# Shaping a nanobody interface against an OsmC-like protein

The starting design was a 113-residue nanobody that had no reliably predicted position on its target, a bacterial OsmC-like protein. All structures and effects described here came from a model's predictions of the interface, not from measurement.

Target sequence: MGKFSNIGDEPAGLLGTDTGMSPTEYIMQALAGCYTATLTMMAAEKGIDLDGIELDLNFDIDLNGFLGLNSTVRKGAKSIRVDVHLTSKTASREELEALVSEMKNTSPIHDTLANPVEMITRLV

Starting nanobody: EVQLVESGGGVVQPGGSLRLSCVASRINIRYSFMAWYRQTPGNQRDWLATIDNNEQIVYADSVKGRFTVSRDNAKNTVYLQMNSLRPEDTALYYCRDLFRYYWGQGTLVTVSS

Predicted structure:
């Protein structure tokens, strides 16, 4: 089971300069980046002032599947959990909740991770 | 450059204990799955244990109950506590980030009288 935390109210923290990130960390950073960009865009469109965006991500893997120790357990994540912390001086709780709900319906990275994607791999 | 540096090896009598450390640099192990391996001359590396970033652990049967893995993300370090050591545990011990192809120099553990 895995857990990631991303602290920042700007995109730079999501694609950080850390050249040593693991593959699962890159997936989480891609999701966090997409969520942040989507929230920023939608807030601007609605005239909502966001003072801060903080995302805590958790990537749940069962090591028995990941390591191939039990063939009935999937190798990939069982779930990805994201805690969204929004700071605003002017928006109500209800407005912020609606923003997060709409973000999930708008984010292409969310959709890519939440649904099956055909994978085509070949040696060239 | 990314480095994994193992330490804490040495000579110990059968039944003894050692604690190995693996310090990482240039990567943040907080988000990585870390593993311990060991190798005797002329043989492939044997997997011993893996710890994920939530501190869930899987051990090889050969060390279960005797070895314990832990991590300290603040120090960017993974540990291997080895108890009830046997002559068969004599080997060069390596840590590894399972998502990367880095091996350290290893630390030698010798279990003998």
């Amino acid at each position: 089971m895995g857990k990631f935390s991303n602290i920042g109210d700007e995109p730079a923290g999501l694609l950080g300069t850390d050249t040593g990130m693991s593959p699962t960390e890159y997936i989480m950073q891609a999701l966090a980046g997409c969520y942040t960009a989507t929230l920023t865009m939608m807030a601007a469109e609605k005239g909502i002032d966001l003072d801060g965006i903080e995302l805590d991500l958790n990537f749940d893997i069962d090591l028995n599947g990941f390591l191939g120790l039990n063939s009935t357990v999937r190798k990939g994540a069982k779930s990805i959990r994201v805690d969204v912390h929004l700071t605003s001086k002017t928006a109500s709780r209800e407005e912020l909740e609606a923003l997060v709900s709409e973000m999930k319906n708008t984010s292409p990275i969310h959709d890519t991770l939440a649904n099956p994607v055909e994978m085509i791999t070949r040696l060239v | 450059e990314v480095q994994l540096v193992e330490s804490g090896g040495g000579v110990v009598q059968p039944g003894g204990s050692l604690r190995l450390s693996c310090v990482a640099s240039r990567i943040n192990i907080r988000y990585s799955f870390m593993a311990w391996y060991r190798q005797t001359p002329g043989n492939q590396r044997d997997w011993l244990a893996t710890i994920d970033n939530n501190e869930q652990i899987v051990y090889a049967d050969s060390v279960k109950g005797r070895f314990t893995v832990s991590r300290d993300n603040a120090k960017n370090t993974v540990y291997l506590q080895m108890n009830s050591l046997r002559p068969e545990d004599t080997a060069l011990y390596y840590c590894r980030d399972l998502f990367r192809y880095y091996w350290g120099q290893g630390t030698l553990v010798t279990v003998s009288s």

Residues are numbered sequentially along each chain, without an antibody numbering scheme, and the binder's three recognition loops are called CDR1, CDR2 and CDR3. Each round made substitutions in the best design so far.

## The target helices around Glu25 and Leu63

Round 1 combined Y31N in CDR1 with T50A in CDR2. Set against the starting design, the variant showed superior predicted binding. It now had a defined pose, in which binder Ala50 rested against target Leu63 and binder Asn31 grazed target Glu25. Both new side chains were smaller and may have let the nanobody approach these two helices, although their effects could not be separated. Both were carried forward.

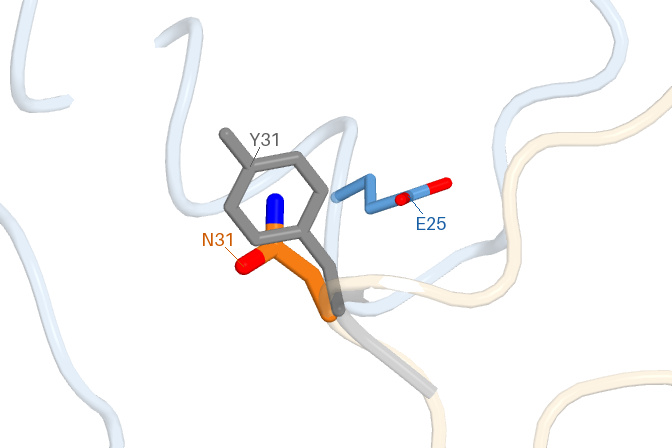
Y31N near target Glu25, with the old binder laid onto the new pose, the old side chain in gray, the new one in orange and the target residue in blue. Here and below, any dashes link polar atoms that lie close in one sampled model; a bond that most other predictions lack is treated as absent in the text.

Round 2 paired F33Y in CDR1 with R100E in CDR3, which, per the model, probably impaired recognition of the target. Binder Phe33 had lain against target Ile61 and Leu63. Binder Arg100 had hydrogen-bonded to the target's Gly20 backbone, touched its Ser22 and formed a salt bridge with its Glu25. The variant could not be placed reliably and was dropped. A hydroxyl beside nonpolar residues and a negative charge beside a glutamate were both plausible causes.

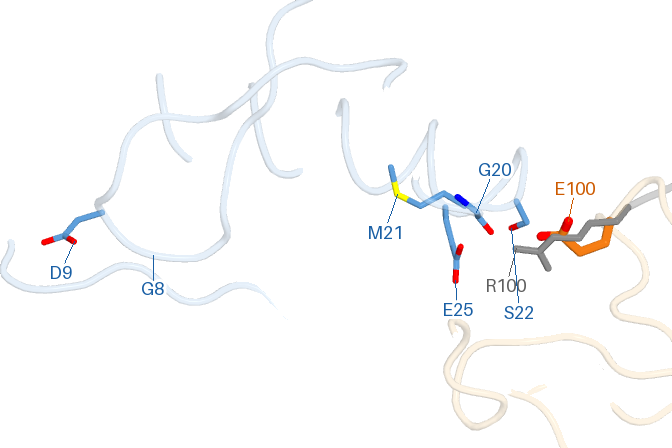
R100E with target Asp9, Gly20, Ser22 and Glu25 among the residues drawn.

Round 3 introduced I27L and F33R, both in CDR1, and on this prediction they would make binding weaker. No dependable pose remained. Binder Ile27 had only brushed target Gly20, so suspicion fell more on position 33, where a charged side chain replaced a ring suited to target Ile61 and Leu63. Neither substitution was kept.

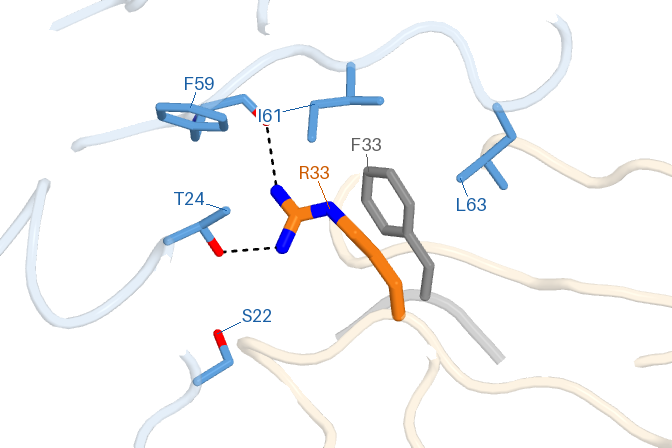
F33R with target Ser22, Thr24, Phe59, Ile61 and Leu63.

As for round 4, with I51V in CDR2 and L98F in CDR3, the nanobody ended up binding worse in the model. Binder Ile51 had made marginal contact with target Leu63, whereas binder Leu98 had nestled against target Phe66 and Leu67. A rigid ring might have fitted that helical surface less well than leucine, but the variant's placement was too uncertain to show this. The pair was discarded.

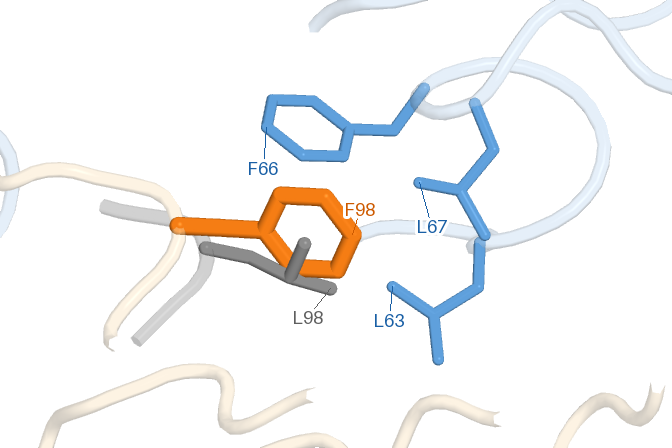
L98F with target Leu63, Phe66 and Leu67.

Round 5 made N31Y in CDR1 and R100W in CDR3: a worse binder, by prediction. It restored the bulky tyrosine near target Glu25 and removed the arginine that had paired with that same glutamate. Either change could have explained why the nanobody no longer settled into a clear pose, and neither was retained.

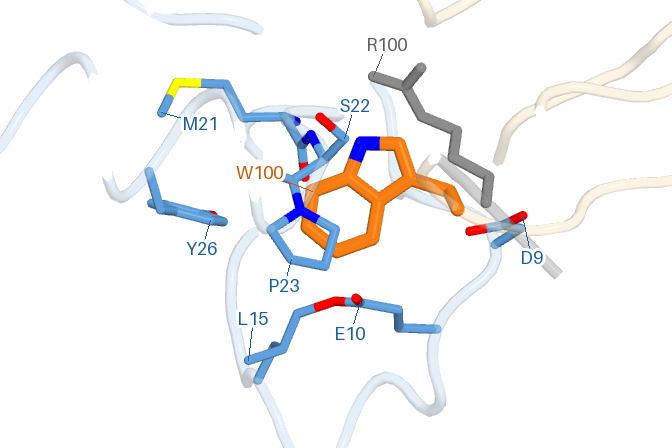
R100W, with the variant laid onto the earlier design's pose, near target residues including Asp9, Met21, Ser22 and Tyr26.

Round 6 compared a variant carrying N54S in CDR2 and R100L in CDR3 with the best design so far, and its computed binding was inferior. Binder Asn54 had only skimmed target Asn58 and Arg81. The likelier loss was at position 100, since a leucine side chain could supply neither arginine's hydrogen bond nor its salt bridge. The pose was again unresolved, and the round 1 design stood.

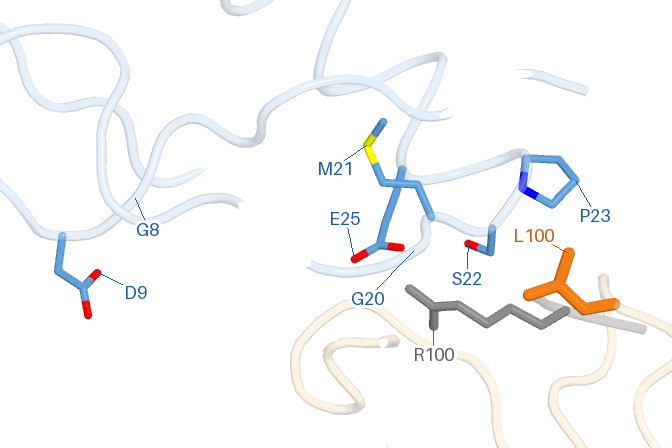
R100L with target residues including Gly20, Met21, Ser22 and Glu25.

## The target's leucine patch and the edge of CDR1

Round 7 tested V58I alone in CDR2, which, per the model, probably left recognition intact. Binder Val58 had contacted target Leu63 and Leu69, while isoleucine met Leu63 and Leu67. Exchanging one leucine neighbor for another appeared to be an even trade, and valine stayed.

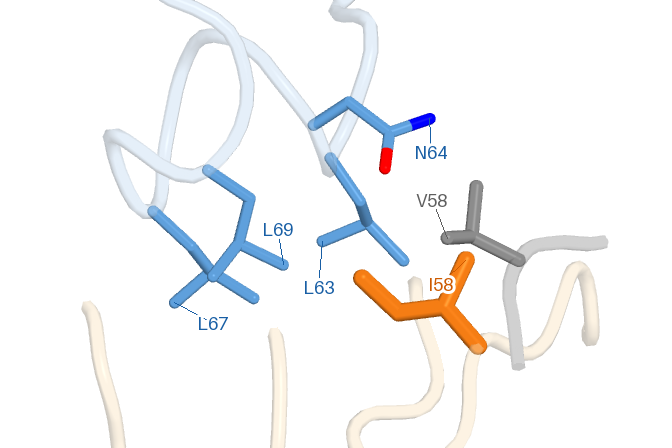
V58I with target Leu63, Asn64, Leu67 and Leu69.

Round 8 made R26H in CDR1, which on this prediction would leave binding no different. Binder Arg26 had no consistent partner on the target, and histidine only just reached target Thr19 and Gly20. Neither side chain seemed to contribute much at this edge of the interface, and arginine remained.

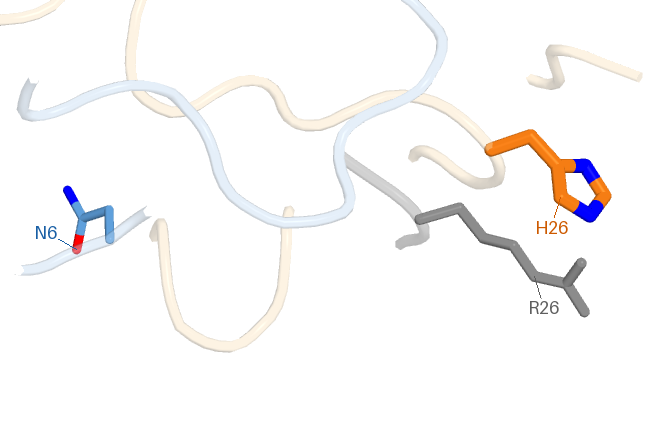
R26H with target Asn6.

With R26G in CDR1 and V58K in CDR2, the round 9 nanobody was predicted to bind worse. It had no trustworthy pose and was set aside. Lysine brought a charge to where valine had lain against target Leu63 and Leu69, and burying a charge among hydrocarbons is generally costly. Glycine removed no steady contact, but it could have made CDR1 more flexible.

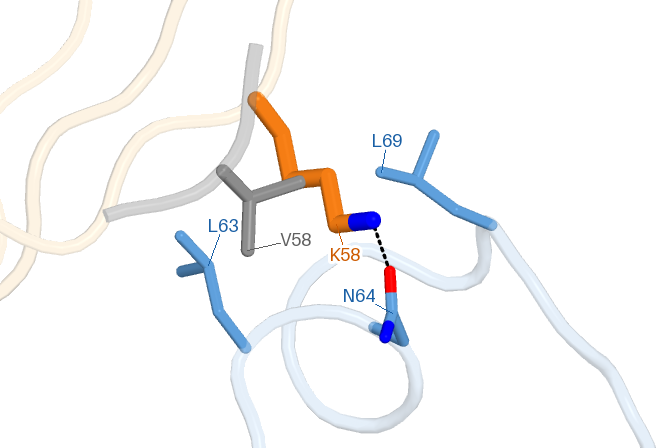
V58K with target Leu63, Asn64 and Leu69.

## CDR3 at target Thr24 and CDR2 along target Asn58 to Leu63

Round 10 made the single CDR3 substitution F99Q: a far better binder, according to the model. Binder Phe99 had leaned on target Ser22, Thr24, Ile61 and Phe66. Glutamine kept the contacts with Ser22 and Thr24 and hydrogen-bonded to both the backbone and the side chain of Thr24. That threonine lay near the start of a helix, where backbone groups often lack partners, so an amide probably suited the site better than a nonpolar ring.

The pose also shifted. Binder Asn31 gained a hydrogen bond to target Glu25 and contact with target Met28, and binder Asn53 bonded to the backbone of target Phe59, while binder Ala50 drew away from target Leu63. F99Q joined the best design so far.

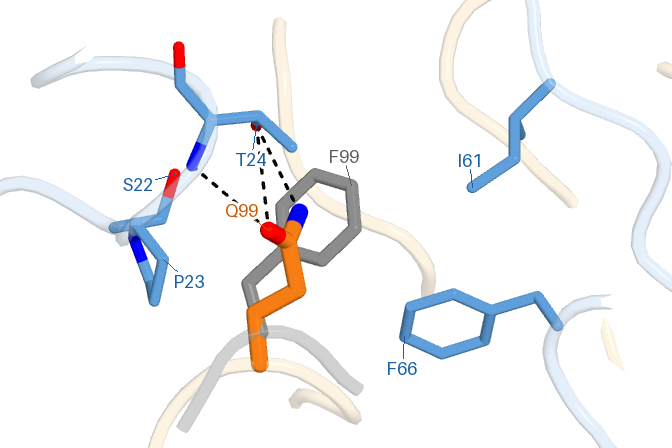
F99Q with target Ser22, Pro23, Thr24, Ile61 and Phe66.

Round 11 set I27H in CDR1 and D52A in CDR2 against that design, and predicted binding was inferior. Histidine lost the contact that binder Ile27 had made with target Gly20, while alanine touched target Leu63 as aspartate had. Nearby, binder Gln56 gained hydrogen bonds to target Asp62 and the Leu63 backbone, but binder Asn54 lost its bond to target Asn58. The losses apparently outweighed the gains, and the pair was dropped.

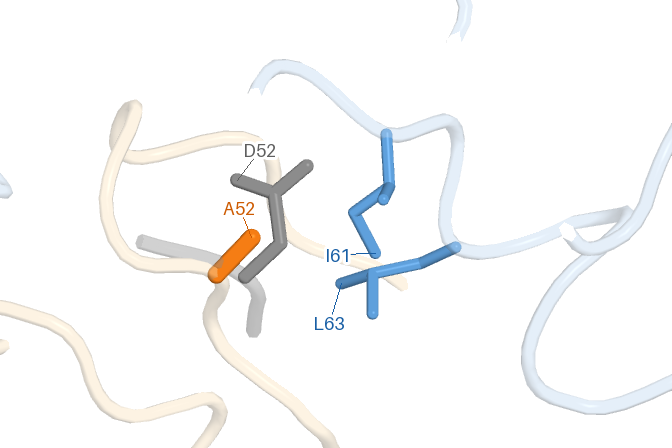
D52A with target Ile61 and Leu63.

Round 12 tried Q99M in CDR3, which the model suggested probably impaired recognition. Methionine fitted against target Pro23, Thr24 and Phe66 but made neither hydrogen bond to Thr24. Since methionine is close to glutamine in size, and phenylalanine had also done worse, the polar amide seemed to be what this site favored. Binder Gln99 was retained.

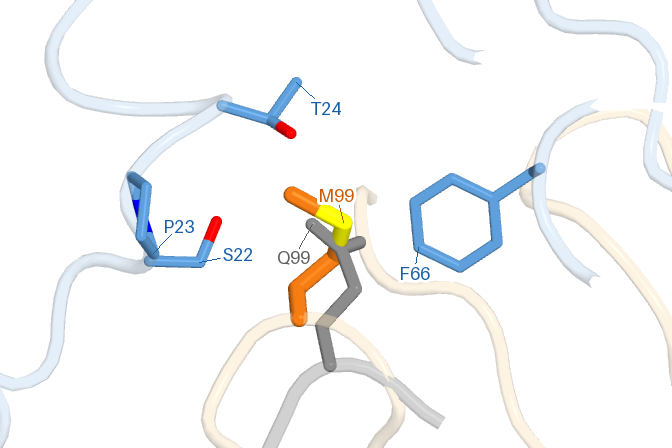
Q99M with target Ser22, Pro23, Thr24 and Phe66.

Round 13 combined D52S in CDR2 with R100K in CDR3, and on this prediction they would make binding stronger. Serine maintained the contact with target Leu63. Lysine preserved the hydrogen bond to the target's Gly20 backbone and the contact with its Ser22, but not the salt bridge to Glu25, which was evidently dispensable here.

Binder Gln56 again settled against target Asp62, bonding to it and to the Leu63 backbone, this time without the loss at binder Asn54. Those bonds had now appeared with both replacements of binder Asp52, suggesting that removing the acid helped CDR2 approach an acidic stretch of the target. Neither substitution could be credited alone, and both were carried forward.

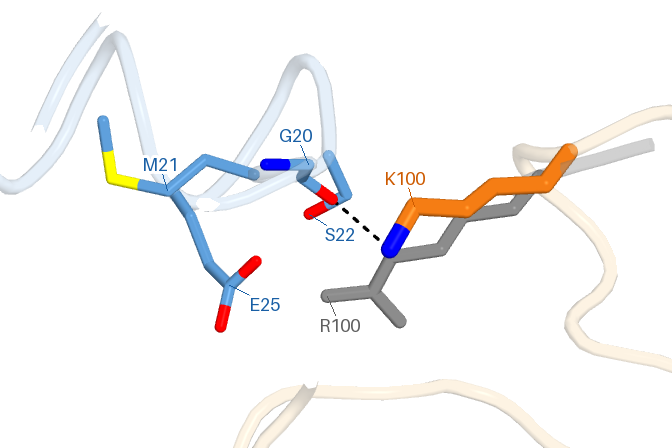
R100K with target Gly20, Met21, Ser22 and Glu25.

As for round 14, with A50Y in CDR2 and K100N in CDR3, modelled binding ended up far worse. Binder Ala50 had lightly touched target Leu63 and Leu67. Tyrosine pressed against target Leu67 and Leu69, but the binder's framework residue Trp47 lost Leu67, and its Leu98 lost target Phe66, as though the ring had crowded out its neighbors. The shorter asparagine at position 100 still met target Ser22 but made no bond to Gly20. Either defect could have mattered, and the variant was discarded.

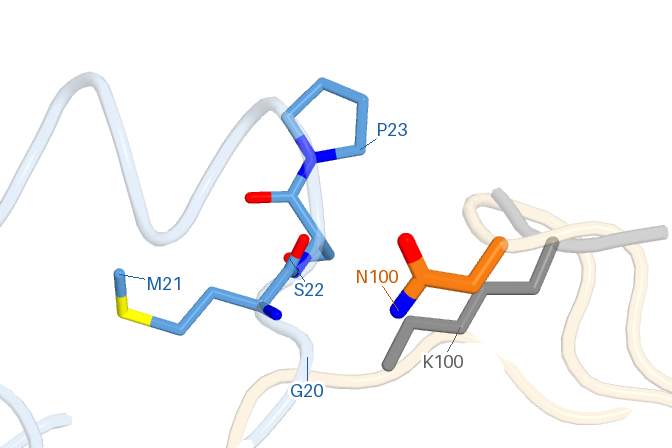
K100N with target Gly20, Met21, Ser22 and Pro23.

Round 15 made N53D and V58I, both in CDR2: a far worse binder in the prediction. Aspartate lost the hydrogen bond that binder Asn53 had made to the backbone of target Phe59, and isoleucine kept target Leu63 but not Leu69. Farther off, binder Asn31 lost target Met28, and binder Lys100 exchanged its contact with target Ser22 for a bond to the Met21 backbone.

Because V58I alone had been neutral, albeit in an earlier design, N53D was the likelier cause. Asparagine can donate a hydrogen bond to a strand's carbonyl, whereas charged aspartate cannot and might also have been repelled by target Asp60. Neither substitution was kept.

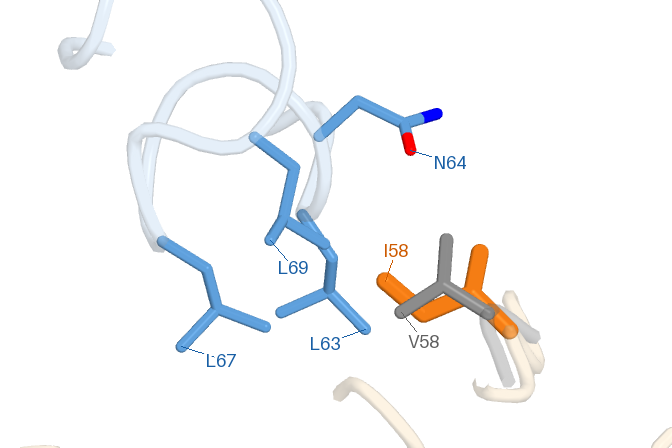
V58I with target Leu63, Asn64, Leu67 and Leu69.

## CDR1 and the base of CDR2

Round 16 compared the CDR1 variant N28S with the best design so far, and predicted binding was indistinguishable. Binder Asn28 had made only glancing contact with target Glu25, and serine made no lasting contact at all. There was apparently little to lose, and the design stayed unchanged.

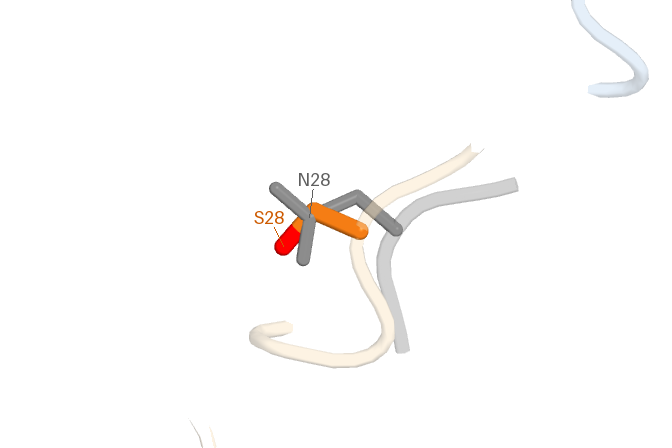
N28S, with no target residue close enough to be drawn.

Round 17 tested I51V by itself in CDR2, and per the model it probably left recognition intact. Both side chains merely brushed target Leu63, and isoleucine was kept. This pointed toward L98F as the harmful partner in round 4, although the design and its pose had changed since then.

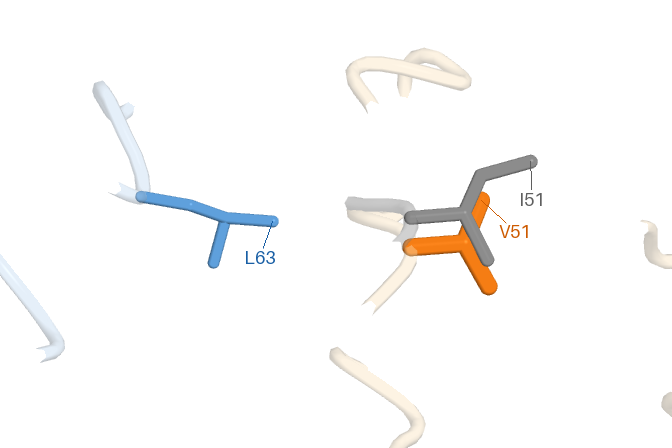
I51V with target Leu63.

Round 18 isolated N31Y in CDR1, which on this prediction would make binding weaker. Binder Asn31 had fitted against both Glu25 and Met28 on the target helix, whereas tyrosine retained only Glu25. The compact amide seemed the better match, in keeping with rounds 1 and 5, and it stayed.

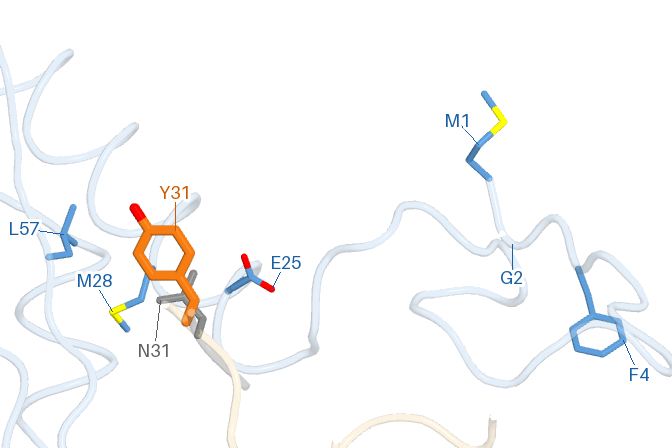
N31Y with target Met1, Gly2, Phe4, Glu25, Met28 and Leu57.

With F33M in CDR1 and A50F in CDR2, the round 19 nanobody ended up binding far worse in the model. The pose shifted. Methionine kept binder Phe33's contacts with target Ile61 and Phe66 but exchanged Thr24 for Leu63. Binder Phe50 lay against target Leu67, while binder Trp47 lost both Leu67 and Leu69 and binder Val58 lost Leu69. As in round 14, a ring at position 50 seemed to displace existing contacts, though F33M may have shared the blame. The pair was dropped.

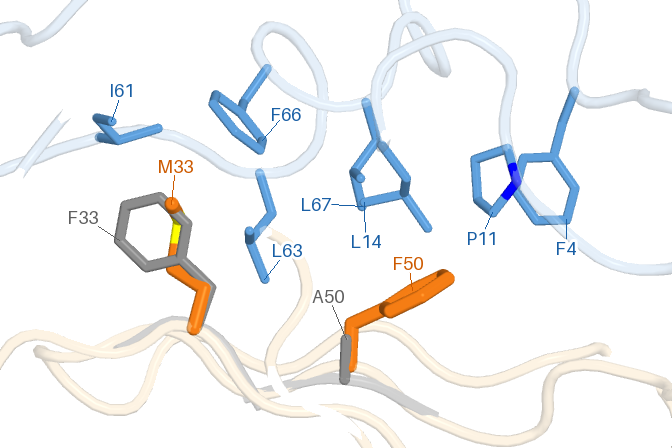
F33M and A50F, with the old binder laid onto the new pose, near target residues including Ile61, Leu63, Phe66 and Leu67.

## The whole interface

The best design overall came from round 13 and carried Y31N, T50A, D52S, F99Q and R100K. Its predicted binding was far better than that of the starting nanobody, and its interface was modelled with confidence.

Final nanobody: EVQLVESGGGVVQPGGSLRLSCVASRINIRNSFMAWYRQTPGNQRDWLAAISNNEQIVYADSVKGRFTVSRDNAKNTVYLQMNSLRPEDTALYYCRDLQKYYWGQGTLVTVSS

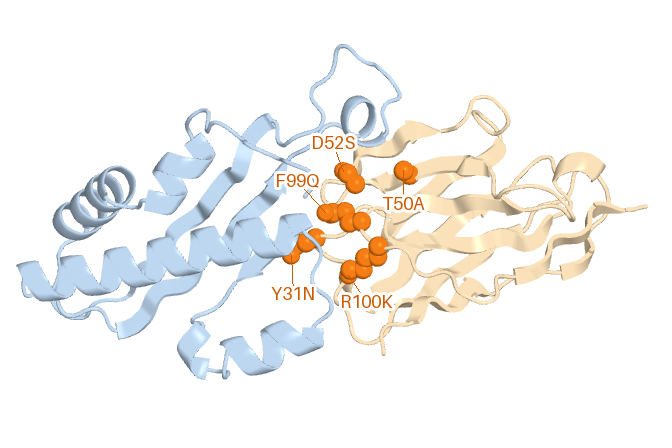
The whole final complex, with the target in pale blue, the binder in pale orange and the side chains that differ from the start as orange spheres.

The predictions favored a hydrophobic surface opposite target Ile61, Leu63, Phe66, Leu67 and Leu69. Binder Phe33, Trp47, Val58 and Leu98 supplied it, alongside small residues at positions 50 and 52. In CDR1, binder Ile27 covered target Gly20, and binder Arg30 lay along the target's first residues and bonded to the Lys3 backbone.

Around that surface, the predictions favored hydrogen-bonding side chains. The clearest cases, each supported by single substitutions, were binder Gln99 at target Thr24 and binder Asn31 beside target Glu25 and Met28. Paired substitutions suggested a long, positive side chain at position 100 to reach the target's Gly20 backbone, and a neutral amide at position 53 for its Phe59 backbone. Binder Asn54 extended this network to target Asn58 and Asp60, and binder Gln56 to target Asp62 and Leu63.

The single changes tried at binder positions 26, 28, 51 and 58 made little predicted difference. The predictions argued directly against nonpolar residues at 99 and tyrosine at 31. Less certainly, because these changes came in pairs, they argued against aromatic rings at 50 or 98, replacing Phe33, a charge at 53 or 58, and giving up the positive side chain at 100.